Mutating an antibody Fv against a Cellulomonas YCII-related protein

The target is a YCII-related domain-containing protein from Cellulomonas, possibly just one domain of it. The site spans helices and neighbouring strand and loop residues, mixing hydrophobic side chains with charged ones.

Target sequence: MSTTTTWTVLLYGDEASWKALDGPALEALDASHRTFVARCAADGHEILASEQLEYAATARVVRRSAGRPAAPTDGPFAETAEQLGGFYLVRTADGVALAQLVAEVLTEDADIRPSVDHSA

Starting antibody Fv: VH: EVQLVESGGGLVQPDGSLRLSCAVSGYDLSFGLNMNWIRQTPGKGLEWVASVKSNGATYYNPSVKGRITISRDGSKNTFYLQMNSLRAEDTAVYYCAKAIFSFYHNMFDVWGQGTLVTVSS VL: DIQLTQSPSSLSASVGDRVTITCRASKSINKYDIDRLNWYQQKPGRAPKLLIYAADKLWSGVPSRFSGSGSGTDFTLTISSLQPEDFATYYCQQGYSGLWTFGQGTKVEIK

The predicted pose of the binder on its target:
Amino acid sequence: MSTTTTWTVLLYGDEASWKALDGPALEALDASHRTFVARCAADGHEILASEQLEYAATARVVRRSAGRPAAPTDGPFAETAEQLGGFYLVRTADGVALAQLVAEVLTEDADIRPSVDHSA
Amino acid sequence: EVQLVESGGGLVQPDGSLRLSCAVSGYDLSFGLNMNWIRQTPGKGLEWVASVKSNGATYYNPSVKGRITISRDGSKNTFYLQMNSLRAEDTAVYYCAKAIFSFYHNMFDVWGQGTLVTVSS
Amino acid sequence: DIQLTQSPSSLSASVGDRVTITCRASKSINKYDIDRLNWYQQKPGRAPKLLIYAADKLWSGVPSRFSGSGSGTDFTLTISSLQPEDFATYYCQQGYSGLWTFGQGTKVEIK
């Protein structure tokens, strides 16, 4: 009996590169996500939720200094080239297979981690 | 490739009801798409009517408030537009259209051929 | 809501002419350094077809004689050398806010 676990697929990319996509490249990006969704269903990976985030500059950022929260500031949170762009929340019996599918079909970098199991 | 085909248009009397269908091919709708209905009249041009997002959320133009419902049925691979209490100003060609899956744009990259709704006595 | 006003409402031009159509928004539609203006072509009896997105980016499969420019509130669609198949009505559309709106259209007639 296979036990399903919930995994979060966090998608990262260079926002400047996303802004610069031409029509054919944007169309291909859109198609890769449609293919991913279809393949998840075919392979038994149940997508529970997904969201596409606005650019990181829209974020409100709260940081701690000496254990105290500072007043919220504007994003980005990280000073890196890659920024969080979106996520999928996926229930699956095979997280390794899910990661392989992400690598095969999607073009974004991804951090794919299982949820902590809080079930009683 | 995603393709959209509208149906269900026709002649209807004022205060009547009509359900439009948008059949989707090239994608299993049970996985969601950002789908829209847009109508066109000679006098008002193109007007966005309603959306259903991939997450199921629905949005409506205030001009159709309370009279129109957008929905989807993944088992039939079809989107619907239920129109009630129809008025003469609802006479239009109705298009279904896919919005692109993109962080940064609300644009309609795939359109159906349209279906004509005529509201007349 | 954001109103889009196109100019001119119609025009006639000869094959080979450079044609310019403008679209003015009632407020800025630039969000996060992207001007959220799209252009569509509609031929008689057919659905609109996406030409330009993000003010100046050419959509897949669209001929390079089409180009877009402008920022903020003022935008332009240009056809560099008009072809017989470019007889159509052209619409701008803003993708900035959730009540999406279209310009009233500009009809291009080929002489």

Numbering runs sequentially along each chain, not by an antibody scheme. Binder residues are labelled VH or VL, and unlabelled ones belong to the target. Nothing here is measured: all structures and binding effects are computational predictions.

At the start, CDR-H3 lies against target Trp18, Asp30, His33, Gln52 and Tyr55. CDR-H1 meets the helix around Arg34 and Val37, while VL touches the stretch from Lys19 to Glu27 and also reaches Tyr55. Each mutant is made from, and compared with, the best design so far, called the parent.

The first mutant is VH Phe103Ile, in CDR-H3, and its predicted effect is negligible. The phenyl ring rests against target Trp18, Gln52 and Gly85. Isoleucine keeps the first two and exchanges Gly85 for Tyr55, so a branched hydrophobic side chain seems able to stand in for the plain ring. The parent is kept.

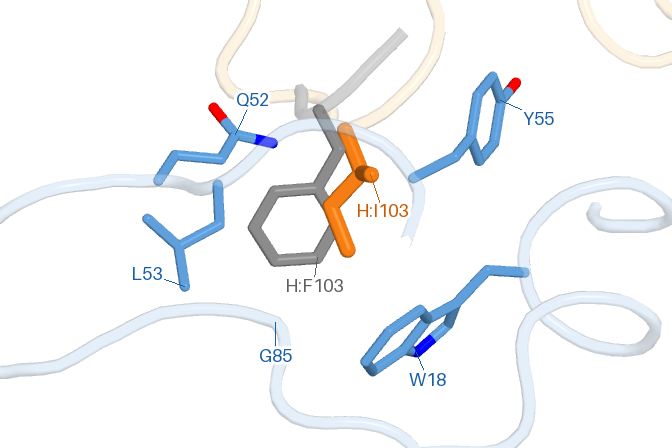
VH Phe103Ile, with the old side chain in gray, the new one in orange, and target residues including Trp18, Gln52, Tyr55 and Gly85 in blue. These views use one predicted model apiece and draw its polar contacts as dashes; the description keeps to bonds found in a majority of the models.

With VH Phe103Tyr, the modelled complex seems more tightly bound. The ring retains Trp18 and Gly85, leaves Gln52, and adds Leu29 and Glu108, making a hydrogen bond to the latter. Nearby, VH Phe101 gains packing against Leu29, Asp30 and Gln52, although VL Ile34 loses Tyr55 and VL Leu58 loses its backbone bond to Gly23. The likely advantage is a hydroxyl that can pair with a carboxylate, which neither phenylalanine nor isoleucine offers. This mutant becomes the parent.

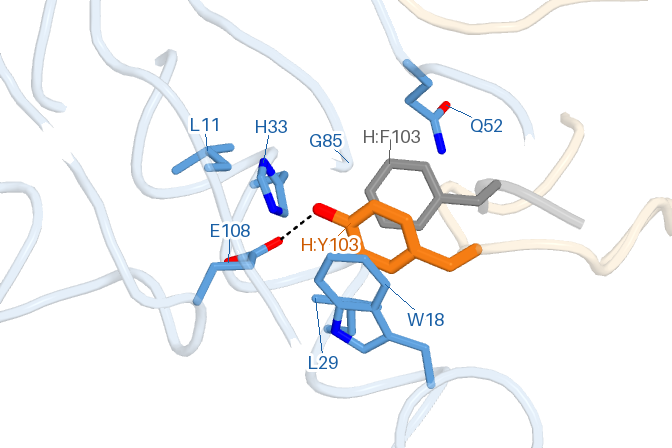
VH Phe103Tyr among target residues including Trp18, Leu29, Gly85 and Glu108.

Setting VL Tyr53Trp against the parent, predicted binding favors the parent by a wide margin. This framework tyrosine hydrogen bonds to the target backbone at Leu21, Asp22 and Gly23. Tryptophan still covers that stretch and Leu26 but makes none of those bonds. VH His105 also loses Lys19 and Leu26, and VH Tyr104 loses packing against Glu15, while VL Arg36 gains a salt bridge to Glu54. A larger ring appears to be a poor exchange for a well-placed hydroxyl.

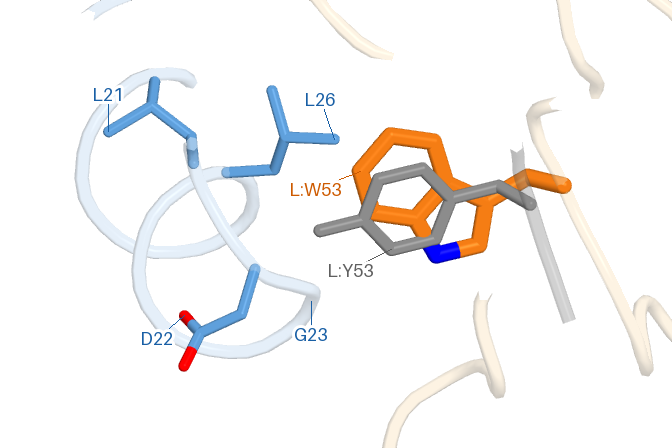
VL Tyr53Trp beside target Leu21, Asp22, Gly23 and Leu26.

When VH Tyr104Phe is introduced, predicted binding holds steady. The hydrogen bond to target Glu15 disappears, but the ring still lies against Glu15, Trp18, Lys19 and Tyr55. Packing probably does most of the work here, as a hydrogen bond can be worth little when water serves its partners equally well. The parent keeps its tyrosine.

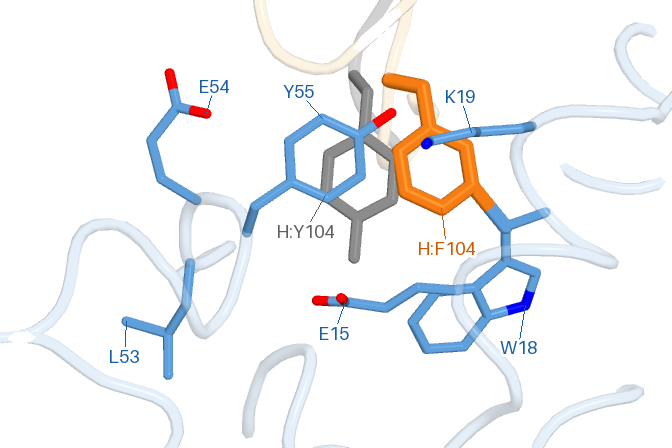
VH Tyr104Phe with target residues including Glu15, Trp18, Lys19 and Tyr55.

For VL Tyr32Phe, in CDR-L1, the computed verdict is beneficial. This mutation also removes a hydrogen bond to Glu15, while preserving packing against Glu15, Lys19 and Tyr55 and a bond from the binder backbone to Lys19. No new contact explains the gain, though the hydroxyl may have cost more to strip of water than its bond repaid. The mutation is carried forward alongside VH Phe103Tyr.

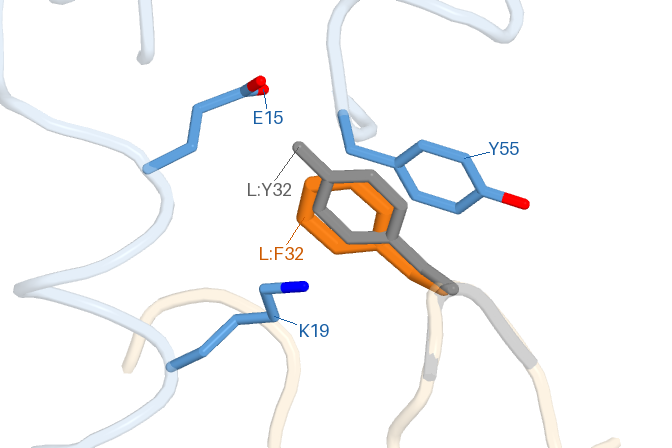
VL Tyr32Phe beside target Glu15, Lys19 and Tyr55.

With VL Asp35Asn, the predicted complex seems just as tightly bound. Neither side chain makes a lasting contact with the target, which may be why removing the charge matters so little. VH Leu33 picks up Arg34 elsewhere without evident benefit, and the parent stands.

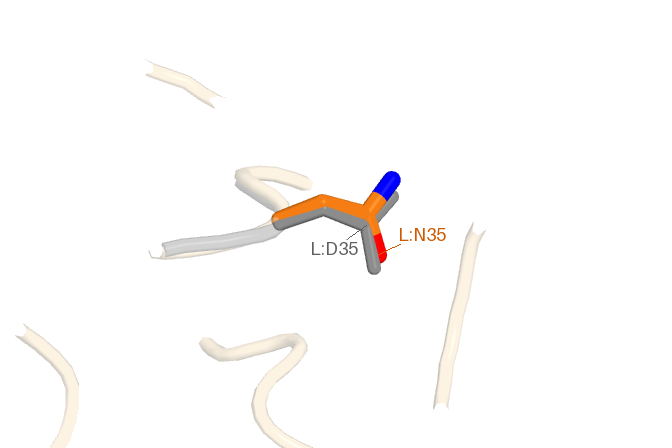
VL Asp35Asn, with no target residue close enough to be drawn.

Between VL Phe32His and the parent, the predicted advantage goes to the parent. Histidine keeps Tyr55 and reaches Ala57, but gives up Glu15 and Lys19, including the backbone hydrogen bond. The smaller, more polar ring probably covers the carbon stems of those two side chains less well.

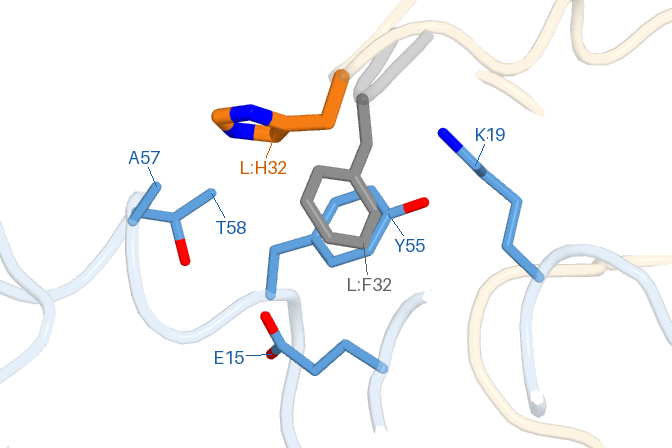
VL Phe32His with target Glu15, Lys19, Tyr55, Ala57 and Thr58.

When VH Ser102Ala enters the parent, computed binding declines. Serine touches Leu26 and bonds through its backbone to Gln52, whereas alanine only grazes Leu26, Leu29 and Gln52. Its neighbour VH Phe101 loses Leu29 and Asp30, and new contacts elsewhere do not compensate. Since alanine has the same backbone groups, the serine hydroxyl may act indirectly by holding CDR-H3 in shape. Serine stays.

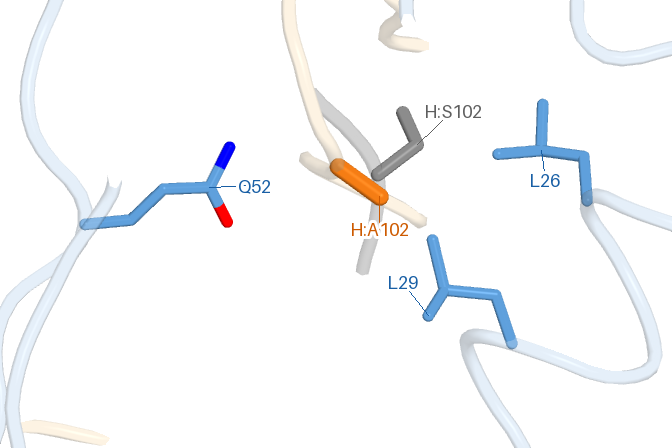
VH Ser102Ala near target Leu26, Leu29 and Gln52.

The VH Ile100Tyr mutation is predicted to be strongly detrimental. Like isoleucine, tyrosine contacts Leu26 and Asp30, and it even adds a hydrogen bond to the Leu26 backbone. These local contacts do not explain the loss. Farther away, VH Phe31 exchanges Ala41 for Tyr88, which suggests that fitting in the long ring may shift the binder. The mutant is set aside.

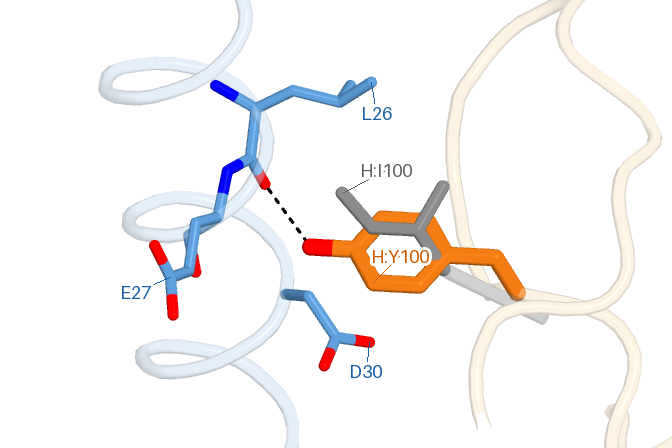
VH Ile100Tyr beside target Leu26, Glu27 and Asp30.

With VH His105Val, the modelled complex seems more loosely bound. Histidine hydrogen bonds to the Lys19 backbone and leans on Leu26. Valine, shorter and without a polar group, loses the bond and scarcely reaches Leu26. New salt bridges from VL Lys31 and VL Arg36 to Glu54 apparently cannot make up the difference, so histidine is retained.

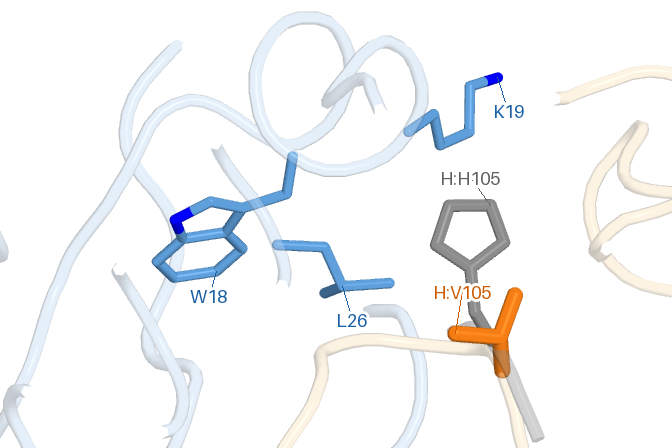
VH His105Val near target Trp18, Lys19 and Leu26.

Comparing VL Phe32Asp with the parent, predicted binding is better in the parent. Aspartate preserves the backbone bond to Lys19 and the contact with Tyr55, but not the packing against Glu15 and Lys19. VH His105 also loses its bond to Lys19. A carboxylate offers little hydrophobic surface and may be repelled by Glu15.

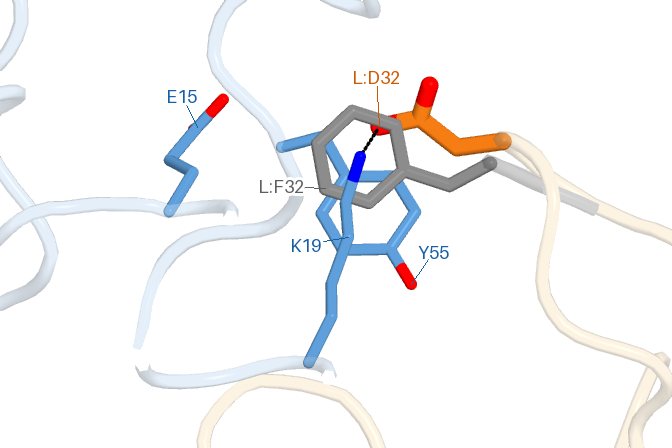
VL Phe32Asp beside target Glu15, Lys19 and Tyr55.

When VL Trp59Phe is introduced in CDR-L2, predicted binding weakens. Tryptophan spans Gly23, Leu26 and Glu27 along a target helix, while phenylalanine reaches only Glu27. Glycine leaves a flat patch on a helix, which the broad indole seems better able to cover. Tryptophan is kept.

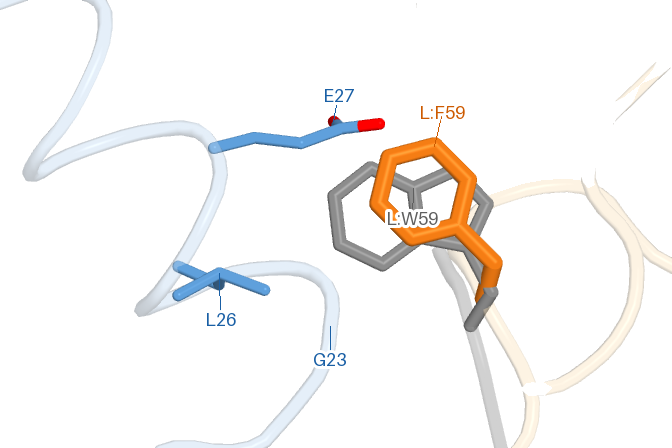
VL Trp59Phe with target Gly23, Leu26 and Glu27.

For VL Phe32Trp, the computed verdict is detrimental. The indole still meets Glu15, Lys19 and Tyr55, but the backbone hydrogen bond moves from Lys19 to Tyr55. VH His105 loses its own bond to Lys19, although VL Asp33 gains a salt bridge there. Taken with the tyrosine, histidine and aspartate results, this suggests a spot suited to a nonpolar ring of moderate size. Phenylalanine remains.

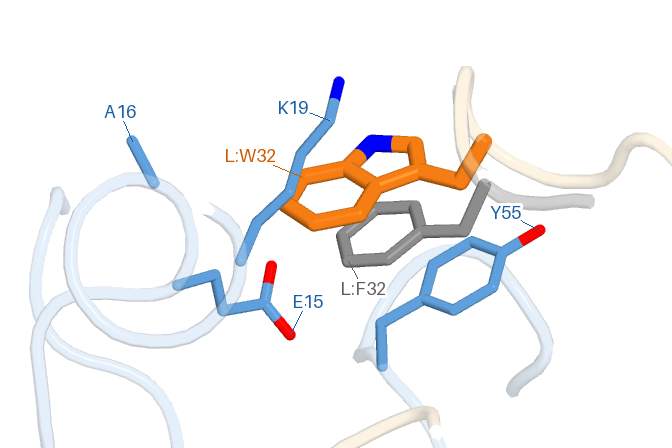
VL Phe32Trp with target Glu15, Ala16, Lys19 and Tyr55.

With VH Phe31Asp, in CDR-H1, the modelled complex seems far more loosely bound. Phenylalanine covers Val37 and Ala41, which aspartate hardly brushes, and across the interface VL Phe32 loses its backbone bond to Lys19. Putting a short, charged group beside a hydrophobic patch probably removes an anchor for the whole Fv. The parent is unchanged.

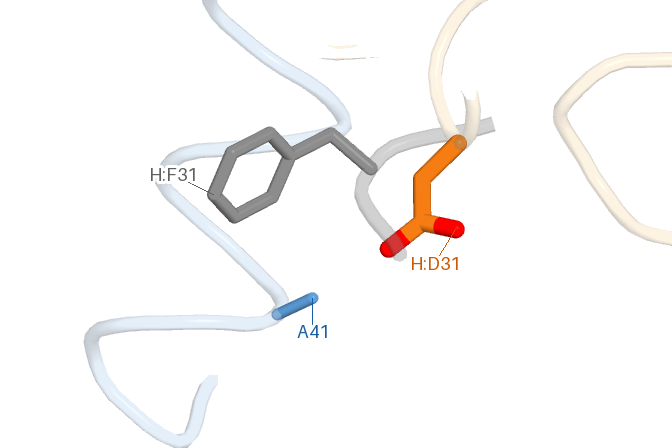
VH Phe31Asp near target Ala41, with the old binder laid onto the new pose.

VH Asp109Leu against the parent is a tie in predicted binding. The aspartate sits close to the like charge of target Asp30, and leucine removes that pairing while making almost no contact itself. Any relief may be offset elsewhere: VH Ser54 gains a bond to Ser50 and VL Arg36 a salt bridge to Glu54, but VH Phe101 loses Leu29 and VH His105 its bond to Lys19. Aspartate stays.

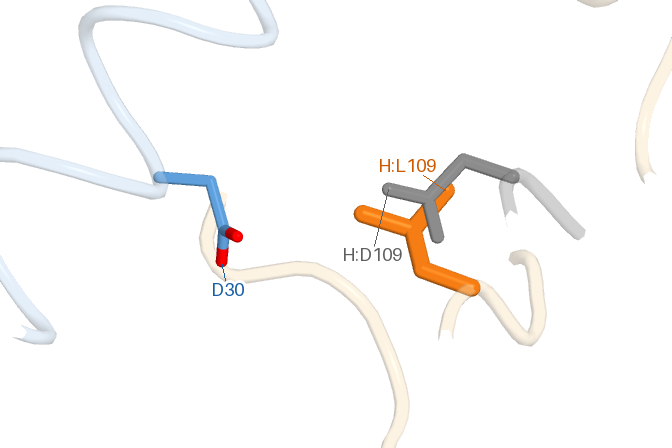
VH Asp109Leu beside target Asp30.

When VL Gly95Ser is introduced in CDR-L3, predicted binding improves. Neither residue contacts the target consistently. The visible change is remote, as VH Phe31 leaves Ala41 for the strand residues Ala49 and Ser50. Serine may restrict the loop and adjust how the Fv sits, but the contacts do not establish a cause. This mutant becomes the parent.

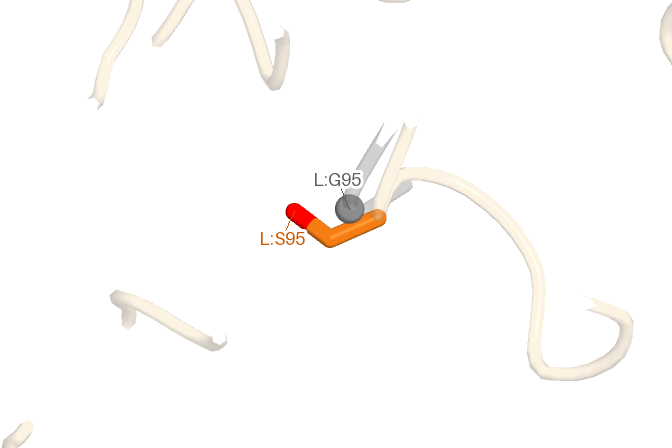
VL Gly95Ser, with no target residue near enough to be shown.

The best design combines VH Phe103Tyr, VL Tyr32Phe and VL Gly95Ser. It is predicted to bind far better than the start, and its interface is modelled with confidence.

Final sequence: VH: EVQLVESGGGLVQPDGSLRLSCAVSGYDLSFGLNMNWIRQTPGKGLEWVASVKSNGATYYNPSVKGRITISRDGSKNTFYLQMNSLRAEDTAVYYCAKAIFSYYHNMFDVWGQGTLVTVSS VL: DIQLTQSPSSLSASVGDRVTITCRASKSINKFDIDRLNWYQQKPGRAPKLLIYAADKLWSGVPSRFSGSGSGTDFTLTISSLQPEDFATYYCQQSYSGLWTFGQGTKVEIK

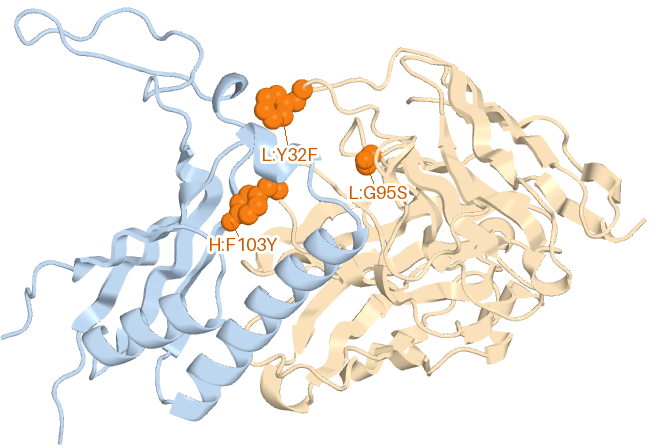
The whole final complex, with the target in pale blue, the binder in pale orange, and side chains that differ from the start as orange spheres.

The predictions favor an interface centred on CDR-H3. Tyrosine at VH 103 lies against Trp18 and Leu29 and bonds to Glu108, while VH 104 accepts either tyrosine or phenylalanine. Around them, the preferred side chains are a compact hydrophobic isoleucine at VH 100, a small polar serine at VH 102, and a histidine at VH 105 that reaches the Lys19 backbone.

On the flanks, the predictions favor a particular aromatic residue for each patch: phenylalanine at VH 31 and VL 32 for nonpolar packing, tyrosine at VL 53 for bonds to the target backbone, and tryptophan at VL 59 for breadth across the helix. Serine is preferred to glycine at VL 95, despite making no steady contact. The changes to avoid are aspartate in place of those phenylalanines, larger rings at VH 100, VL 32 or VL 53, histidine at VL 32, and smaller side chains at VH 102, VH 105 or VL 59.